Antibody edits against a YprB ribonuclease H-like protein

The target is a YprB ribonuclease H-like domain-containing protein from the Parcubacteria group, or possibly one domain of it: MPNGMRKIVFDIETKNFLSEVEKIDLALVAIHDSLTDSYSSYLEEDLAKLWPILERADMLIGFNSDHFDIPILNKYYPGDLTKIKSLDILKEIKDSYGRRMRLRRAT

The starting binder is an antibody Fv: VH: QVQLQESGPGLVKPSETLSLTCTVSGYSDISSYKWNWIRQPFGKGLEWMGYINSYGLTSFNPSLKNRVTISRDTSKNQFSLKLSSVTAADTAVYYCARVTFGGYFDYWGQGTTVTVSS VL: DIQMTQSPSSLSASVGDRVTITCRASQDIYNVLNWYQQKPGKAPKLLIYYADELQSGVPSRFSGSGSGTDYTFTISSLQPEDIATYFCQQRRFISLTFGGGTKLEIK

Structure prediction before any mutation:
Amino acid sequence: MPNGMRKIVFDIETKNFLSEVEKIDLALVAIHDSLTDSYSSYLEEDLAKLWPILERADMLIGFNSDHFDIPILNKYYPGDLTKIKSLDILKEIKDSYGRRMRLRRAT
Amino acid sequence: QVQLQESGPGLVKPSETLSLTCTVSGYSDISSYKWNWIRQPFGKGLEWMGYINSYGLTSFNPSLKNRVTISRDTSKNQFSLKLSSVTAADTAVYYCARVTFGGYFDYWGQGTTVTVSS
Amino acid sequence: DIQMTQSPSSLSASVGDRVTITCRASQDIYNVLNWYQQKPGKAPKLLIYYADELQSGVPSRFSGSGSGTDYTFTISSLQPEDIATYFCQQRRFISLTFGGGTKLEIK
């Protein structure tokens, strides 16, 4: 089982917080890499070291990441991060709650 | 498969605005991926000009001194380039291209030659 | 922004020769460097990414090496179909820059 699914749990810190993604400046990215069972962080100037890790990931995992972290990080990435399979924990919580509400109405 | 085709005037006068459109067809939607303009002066290297991403956000080569605008029309599956205040130095073959997930260009148009001349 | 200096600008060699092309970046690009082949009238084709990794379907006579600011592209045994212009591209930053190209001809 040495080649199991490589999951990257990630979170960003920003220098500011604005509603417009194009105005939000990245401070750093922190990750946990399931392949190496290690934590690392990357400042904007070092993001090129992060790209090969993300490109070889089977899944990115974050909280509210589809709406916030990925669009912001995608400003710095030459490719397109939206092509990596993403598990947004906040989205999964909302979808699970919505299914429970629909099931109660149907019964 | 994806196909890209550049269109626009081949001759532009100095100080005017160069305007090109890239039409994307096949199995690719303009509202996905990053869509790029790249130019190549004759006998010289390639110069990345900018892109528009899946969110509709743009990024430009700073060496073009804010002369570049890139926009898209998702209903026509097209994206466009405007380059203002052109000079003879802007004479080149202009390509539109899609960048892959990994940051390299996998689909290119045929290129269209634009000459800046009186 | 990062300037890429590629040499030589042109090169003539015989079938079977070892061919070497170099790119130097104005600052460290952390091995985030691609090599492309462009045949006349055709769009560029990716050969090598991350300085030394061969793209799928690329013959093993092509190789890349280097680190920091200095990168080398090698054809171990030149073939007739290798007539093309070769160029490097950095992608450490979103403002992508290319080397000036090396036109390769066969004697």

Binder residues carry H: or L: for the heavy or light chain, and target residues have no prefix. Numbering is sequential along each chain. The site comprises several helical stretches and a loop from Tyr77 to Asp80. The heavy chain meets that loop and Lys83, while the light chain reaches from Pro78 to the helix bearing Ala48, Glu55 and Arg56. All structures and effects on binding are computational judgments from a model, not measurements. Each variant is built on the working design, the best so far, and compared with it.

The first variant, H:Y55P, replaces a tyrosine resting on Pro71. It is predicted to improve binding and becomes the working design. The proline only grazes Glu22, but H:Lys34 gains a hydrogen bond to Asn74, and L:Arg91 one to the Pro78 backbone, so the benefit may be indirect.

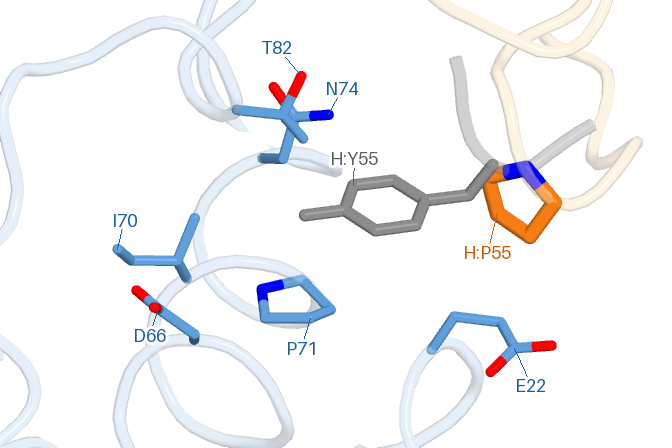
H:Y55P near Glu22 and Pro71, with the old side chain gray, the new one orange and target residues blue. Here and below, any dashes link polar atoms that lie close in one sampled model; the text counts only contacts that most of the models share.

H:L57Q + L:F93N changes residues that brush Glu22 and Pro78, respectively. The variant scores far below the working design. No reliable pose emerges, and such light contacts do not explain the loss.

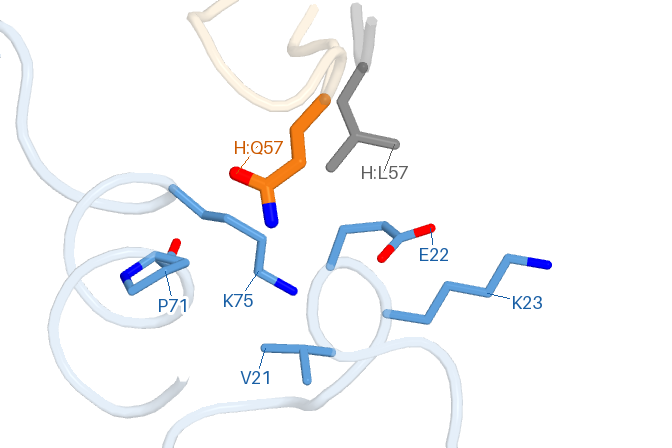
H:L57Q beside Val21, Glu22 and Lys75.

H:L57Q + L:Y50W + L:R92H alters the same leucine, a tyrosine that lies on Pro52 and hydrogen-bonds to Glu55, and an arginine that contacts Ala48 and the Glu45 backbone. The calculation strongly disfavors it. The binder cannot be placed with confidence, and no edit can be singled out.

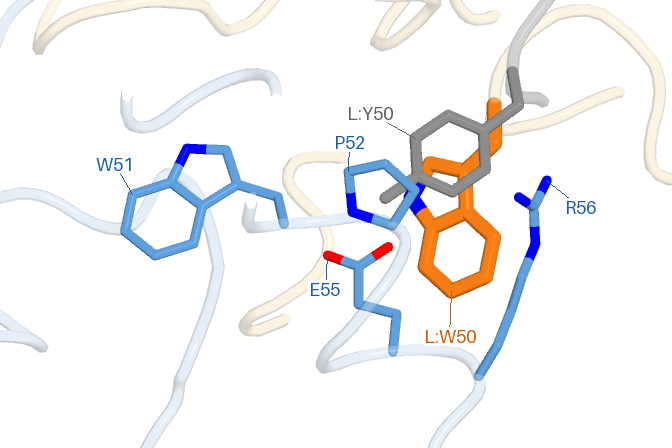
L:Y50W laid onto the earlier pose, near Pro52, Glu55 and Arg56.

H:T100K + L:R92K replaces that arginine and a threonine whose backbone pairs with that of Asp80. The modelled interaction gets much weaker. The pose is uncertain, though a long, charged side chain at H:100 might disturb the backbone pairing.

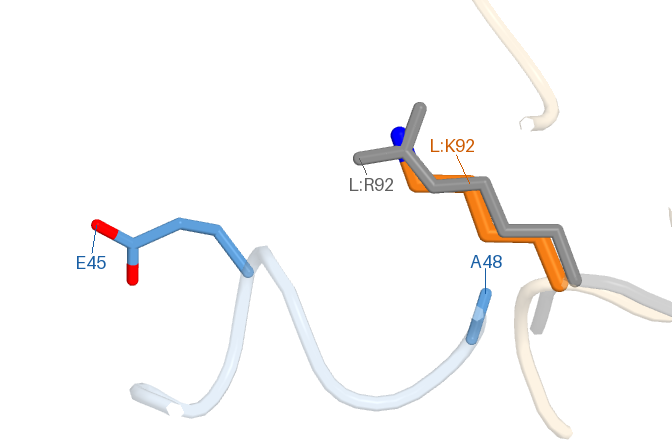
L:R92K with Glu45 and Ala48.

H:F101W + L:E53K enlarges a phenylalanine nestled among Glu55, Tyr77, Leu81, Lys83 and Ile84, and reverses a charge paired with Arg56. This is predicted to destabilize the complex greatly. With no dependable structure, crowding by tryptophan and repulsion from Arg56 both remain plausible.

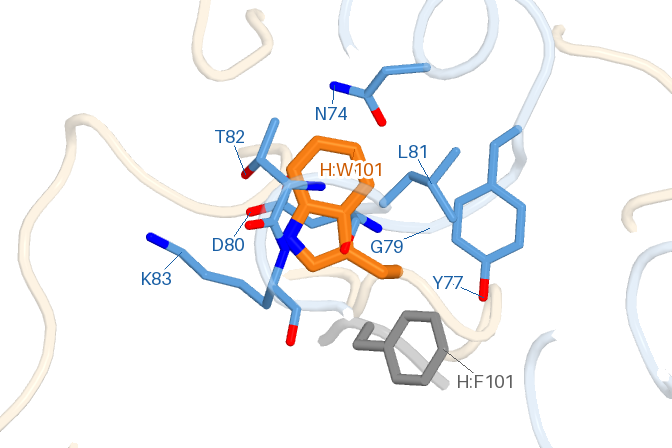
H:F101W laid onto the earlier pose, near Tyr77, Leu81 and Lys83.

H:G102P + L:V32L changes a glycine skimming Glu55 and Tyr77 and a valine against Ala48. The calculation favors the pair, and both edits carry forward. Leucine stays on Ala48, and H:Phe101 gains a backbone hydrogen bond with Asp80, although light-chain bonds to Pro78 and Glu45 disappear. Proline may stiffen CDR-H3 in a useful shape, or leucine may fit the helix better.

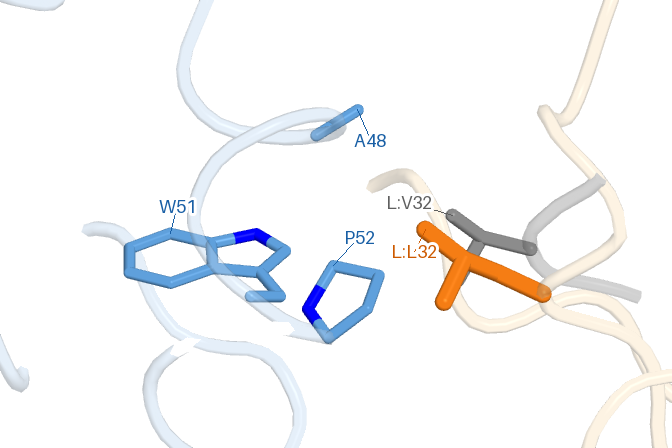
L:V32L beside Ala48, Trp51 and Pro52.

H:Y33N + L:F93N removes one aromatic ring lying on Lys83 and another just reaching Pro78. Predicted binding is about unchanged, and neither edit is kept. H:Asn33 hydrogen-bonds to Lys83, perhaps offsetting the lost Arg56 salt bridge and reduced packing on Glu55.

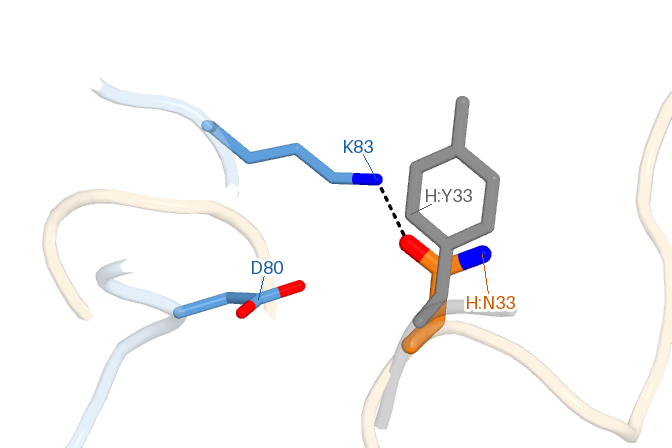
H:Y33N with Asp80 and Lys83.

L:R92F replaces the arginine lying against Ala48. It is predicted to impair binding severely. Phenylalanine still meets Ala48, but L:Tyr30 no longer does, and H:Phe101 loses its backbone bonds to Tyr77 and Asp80. A rigid ring here seems to shift the wider interface.

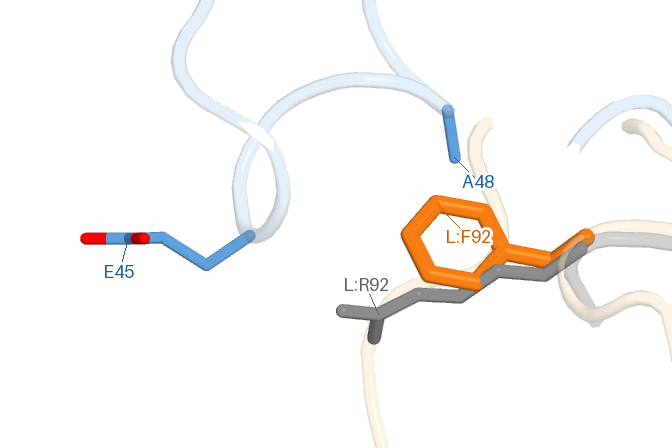
L:R92F near Glu45 and Ala48.

H:Y33N alone again removes the ring on Lys83. It scores about level with the working design, which stays in place. Asparagine hydrogen-bonds to Lys83, suggesting that a polar contact can substitute for packing here.

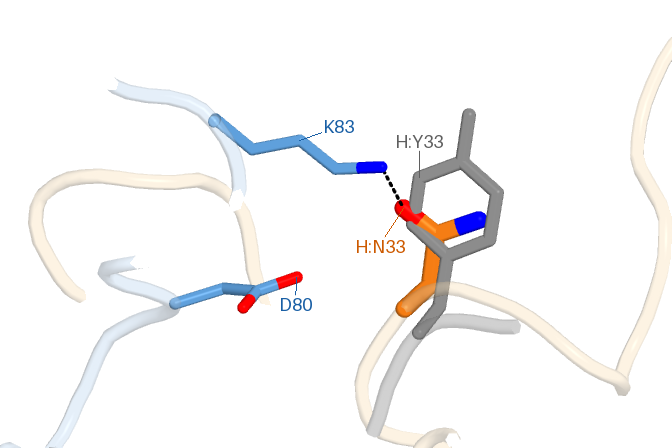
H:Y33N beside Asp80 and Lys83.

H:K34N + H:P102K + L:I94Q replaces a lysine bonded to the backbones of Asn74, Tyr77 and Gly79, the proline near Glu55, and an isoleucine on Tyr76 and Tyr77. The modelled interaction gets weaker. H:Asn34 bonds to the Pro78 backbone instead, L:Gln94 bonds to those of Lys75 and Tyr76, and H:Phe101 loses its Asp80 bond. Asparagine is probably too short to bridge the same carbonyls, though the other edits may contribute.

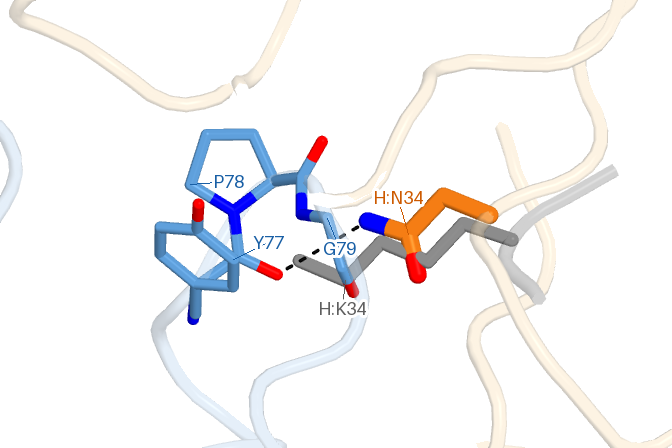
H:K34N near Tyr77, Pro78 and Gly79, with the old binder laid onto the new pose.

H:Y33K + L:E53R changes the tyrosine on Lys83 and the glutamate paired with Arg56. The variant scores below the working design. H:Lys33 forms a salt bridge with Asp80 but sits close to Lys83, while L:Arg53 faces Arg56. Repulsion between like charges likely outweighs the new bridge.

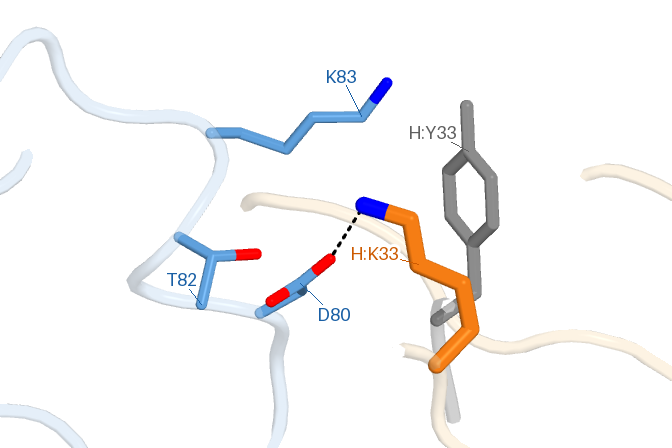
H:Y33K among Asp80, Thr82 and Lys83.

H:Y51G + H:G103F + L:I94K alters a tyrosine grazing Asn74 and Lys75, a glycine brushing Pro78 and Gly79, and the isoleucine on Tyr76 and Tyr77. The calculation disfavors it. H:Phe103 presses on Pro78 and Gly79, while the other new residues make no lasting contact. H:Lys34 trades its usual backbone partners for Pro78, possibly displaced by the added ring.

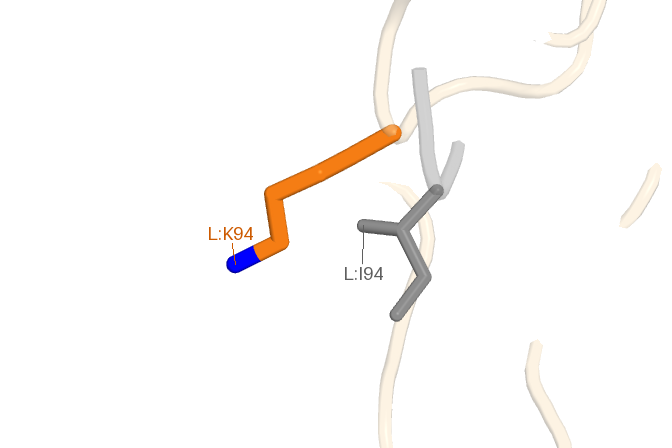
L:I94K, with the old binder laid onto the new pose and no target residue near enough to draw.

H:P55Y + L:L96I changes a proline now without steady contact and a leucine that scarcely reaches Pro78. The pair is predicted to stabilize the complex and joins the working design. The restored tyrosine covers Pro71 and Thr82, isoleucine packs against Pro78, and H:Pro102 settles on Glu55. Since removing this tyrosine helped earlier, the gain may come from isoleucine or from the tyrosine's changed surroundings.

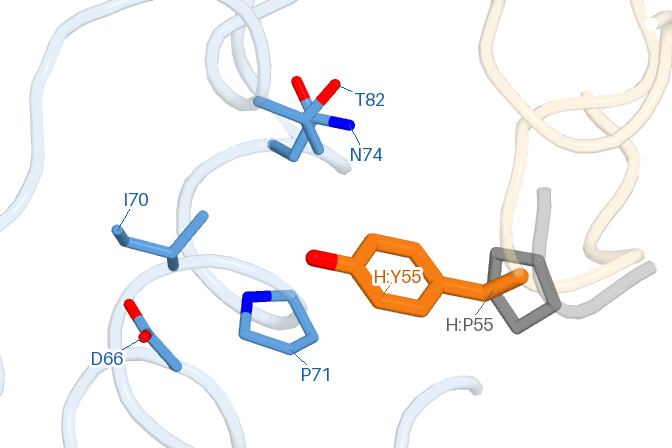
H:P55Y near Pro71, Asn74 and Thr82.

H:K34L + H:P102Q + L:Y50E replaces the backbone-binding lysine, the proline on Glu55, and the tyrosine now on Pro52 and Arg56. Predicted binding is sharply impaired. No trustworthy pose results, but leucine's side chain cannot donate hydrogen bonds, which is one likely cause.

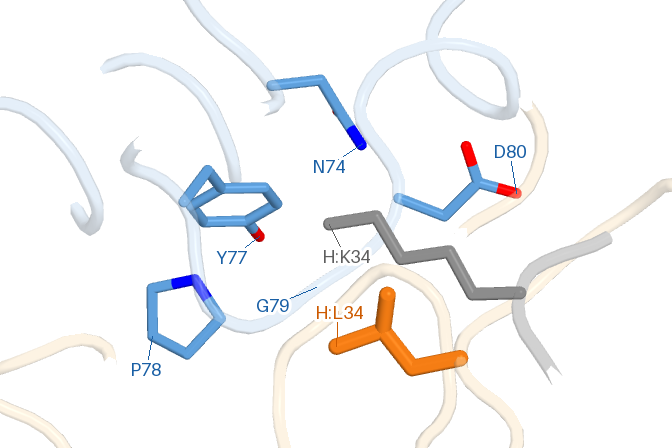
H:K34L with Asn74, Tyr77 and Gly79.

L:R92K + L:F93N + L:I94A rewrites a stretch of CDR-L3 touching Ala48, Tyr76, Tyr77 and, faintly, Pro78. The modelled interaction gets stronger, and all three edits are kept. L:Lys92 holds Ala48 and adds a hydrogen bond from its backbone to Trp51, L:Asn93 stays peripheral, and L:Ala94 rests on Tyr76. Smaller side chains may together let the loop seat better.

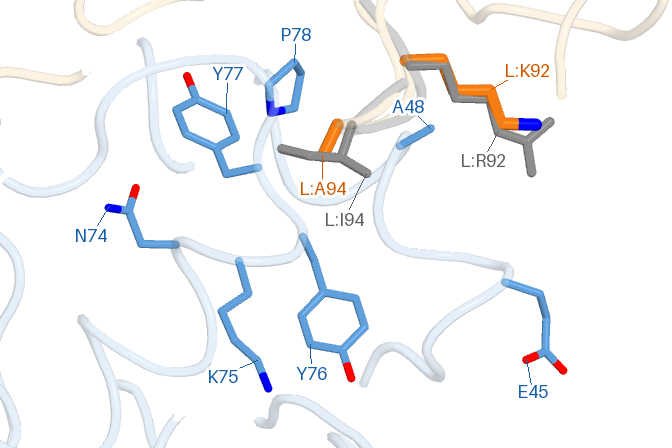
L:I94A and L:R92K with Ala48, Tyr76 and Tyr77.

H:F101Y adds a hydroxyl to the ring enclosed by Glu55, Tyr77, Leu81, Lys83 and Ile84. It scores far below the working design. Tyrosine keeps its backbone bonds but loses packing on Tyr77 and Leu81, while H:Lys34 and H:Thr100 lose their bonds to Asp80. The pocket appears too tight or too nonpolar for the hydroxyl.

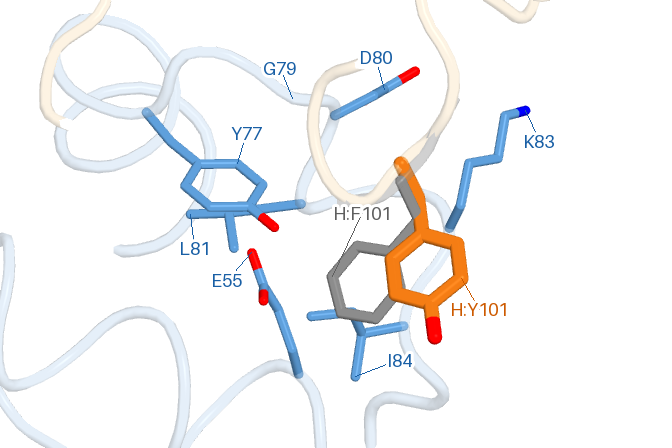
H:F101Y among Glu55, Tyr77, Leu81 and Ile84.

H:F101I + L:R91N changes that phenylalanine and an arginine that pairs with Glu55 and lies on Pro78. It is predicted to destabilize the complex. Isoleucine misses Tyr77 and Leu81 and lacks the backbone bonds, while asparagine retains Pro78 without the salt bridge. Either loss could be responsible.

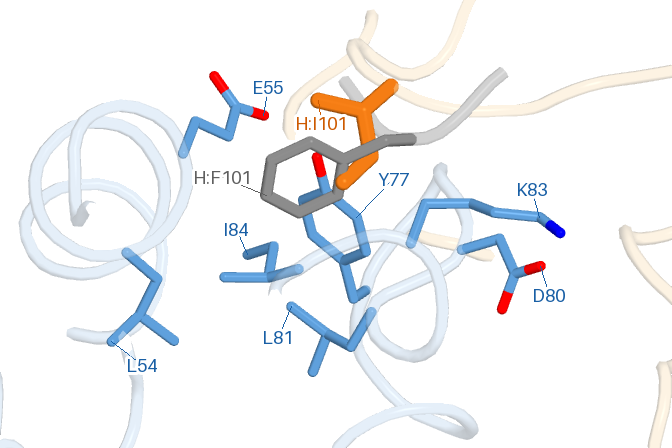
H:F101I among Glu55, Asp80, Lys83 and Ile84.

H:L57R replaces a leucine now packed against Val21 and Glu22. The modelled interaction hardly changes, so leucine stays. Arginine lies on Glu22 but approaches Lys75, and H:Tyr55 gains contact with Glu22, so gains and costs may cancel.

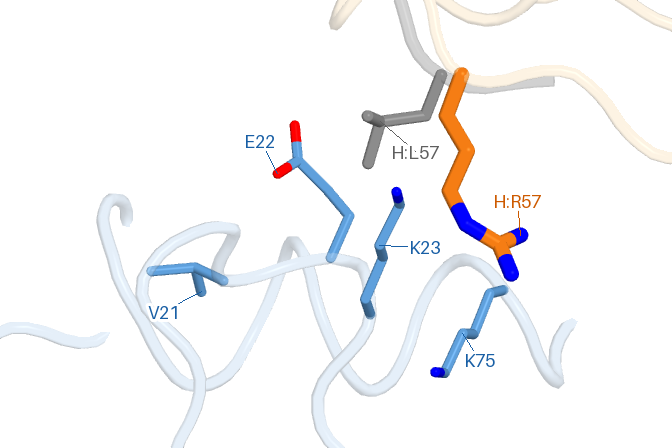
H:L57R near Val21, Glu22 and Lys75.

The best design overall carries H:G102P + L:V32L + L:R92K + L:F93N + L:I94A + L:L96I, with H:Tyr55 restored. It scores far above the start, and its interface is confidently predicted.

Its sequence is: VH: QVQLQESGPGLVKPSETLSLTCTVSGYSDISSYKWNWIRQPFGKGLEWMGYINSYGLTSFNPSLKNRVTISRDTSKNQFSLKLSSVTAADTAVYYCARVTFPGYFDYWGQGTTVTVSS VL: DIQMTQSPSSLSASVGDRVTITCRASQDIYNLLNWYQQKPGKAPKLLIYYADELQSGVPSRFSGSGSGTDYTFTISSLQPEDIATYFCQQRKNASITFGGGTKLEIK

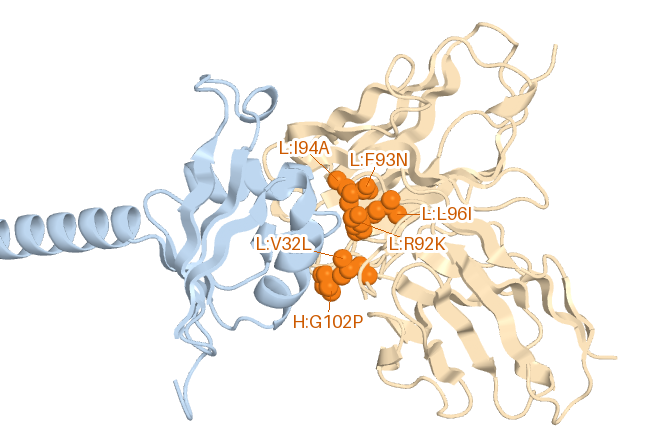
The final complex, with the target pale blue, the binder pale orange and side chains that differ from the start as orange spheres.

The predictions favor a binder that grips the backbone of the target's Tyr77 to Asp80 loop and fills the adjoining pocket. That means a long hydrogen-bond donor in H:Lys34, backbone pairing through H:Thr100 and H:Phe101, and a plain phenyl ring at H:101. Along the helix, the favored designs keep L:Arg91 opposite Glu55, L:Tyr50 on Pro52, and a flexible lysine or arginine at L:92 against Ala48. H:Pro102 with L:Leu32, H:Tyr55 with L:Ile96, and a slimmer CDR-L3 are supported only as groups.

H:33 tolerates asparagine and H:57 arginine, although both variants containing H:L57Q fare very poorly. The calculations argue most clearly against a hydroxyl on the H:101 ring and phenylalanine at L:92. Combined edits also suggest avoiding replacement of H:Lys34, bulk at H:103, and positive charge facing Arg56 or Lys83.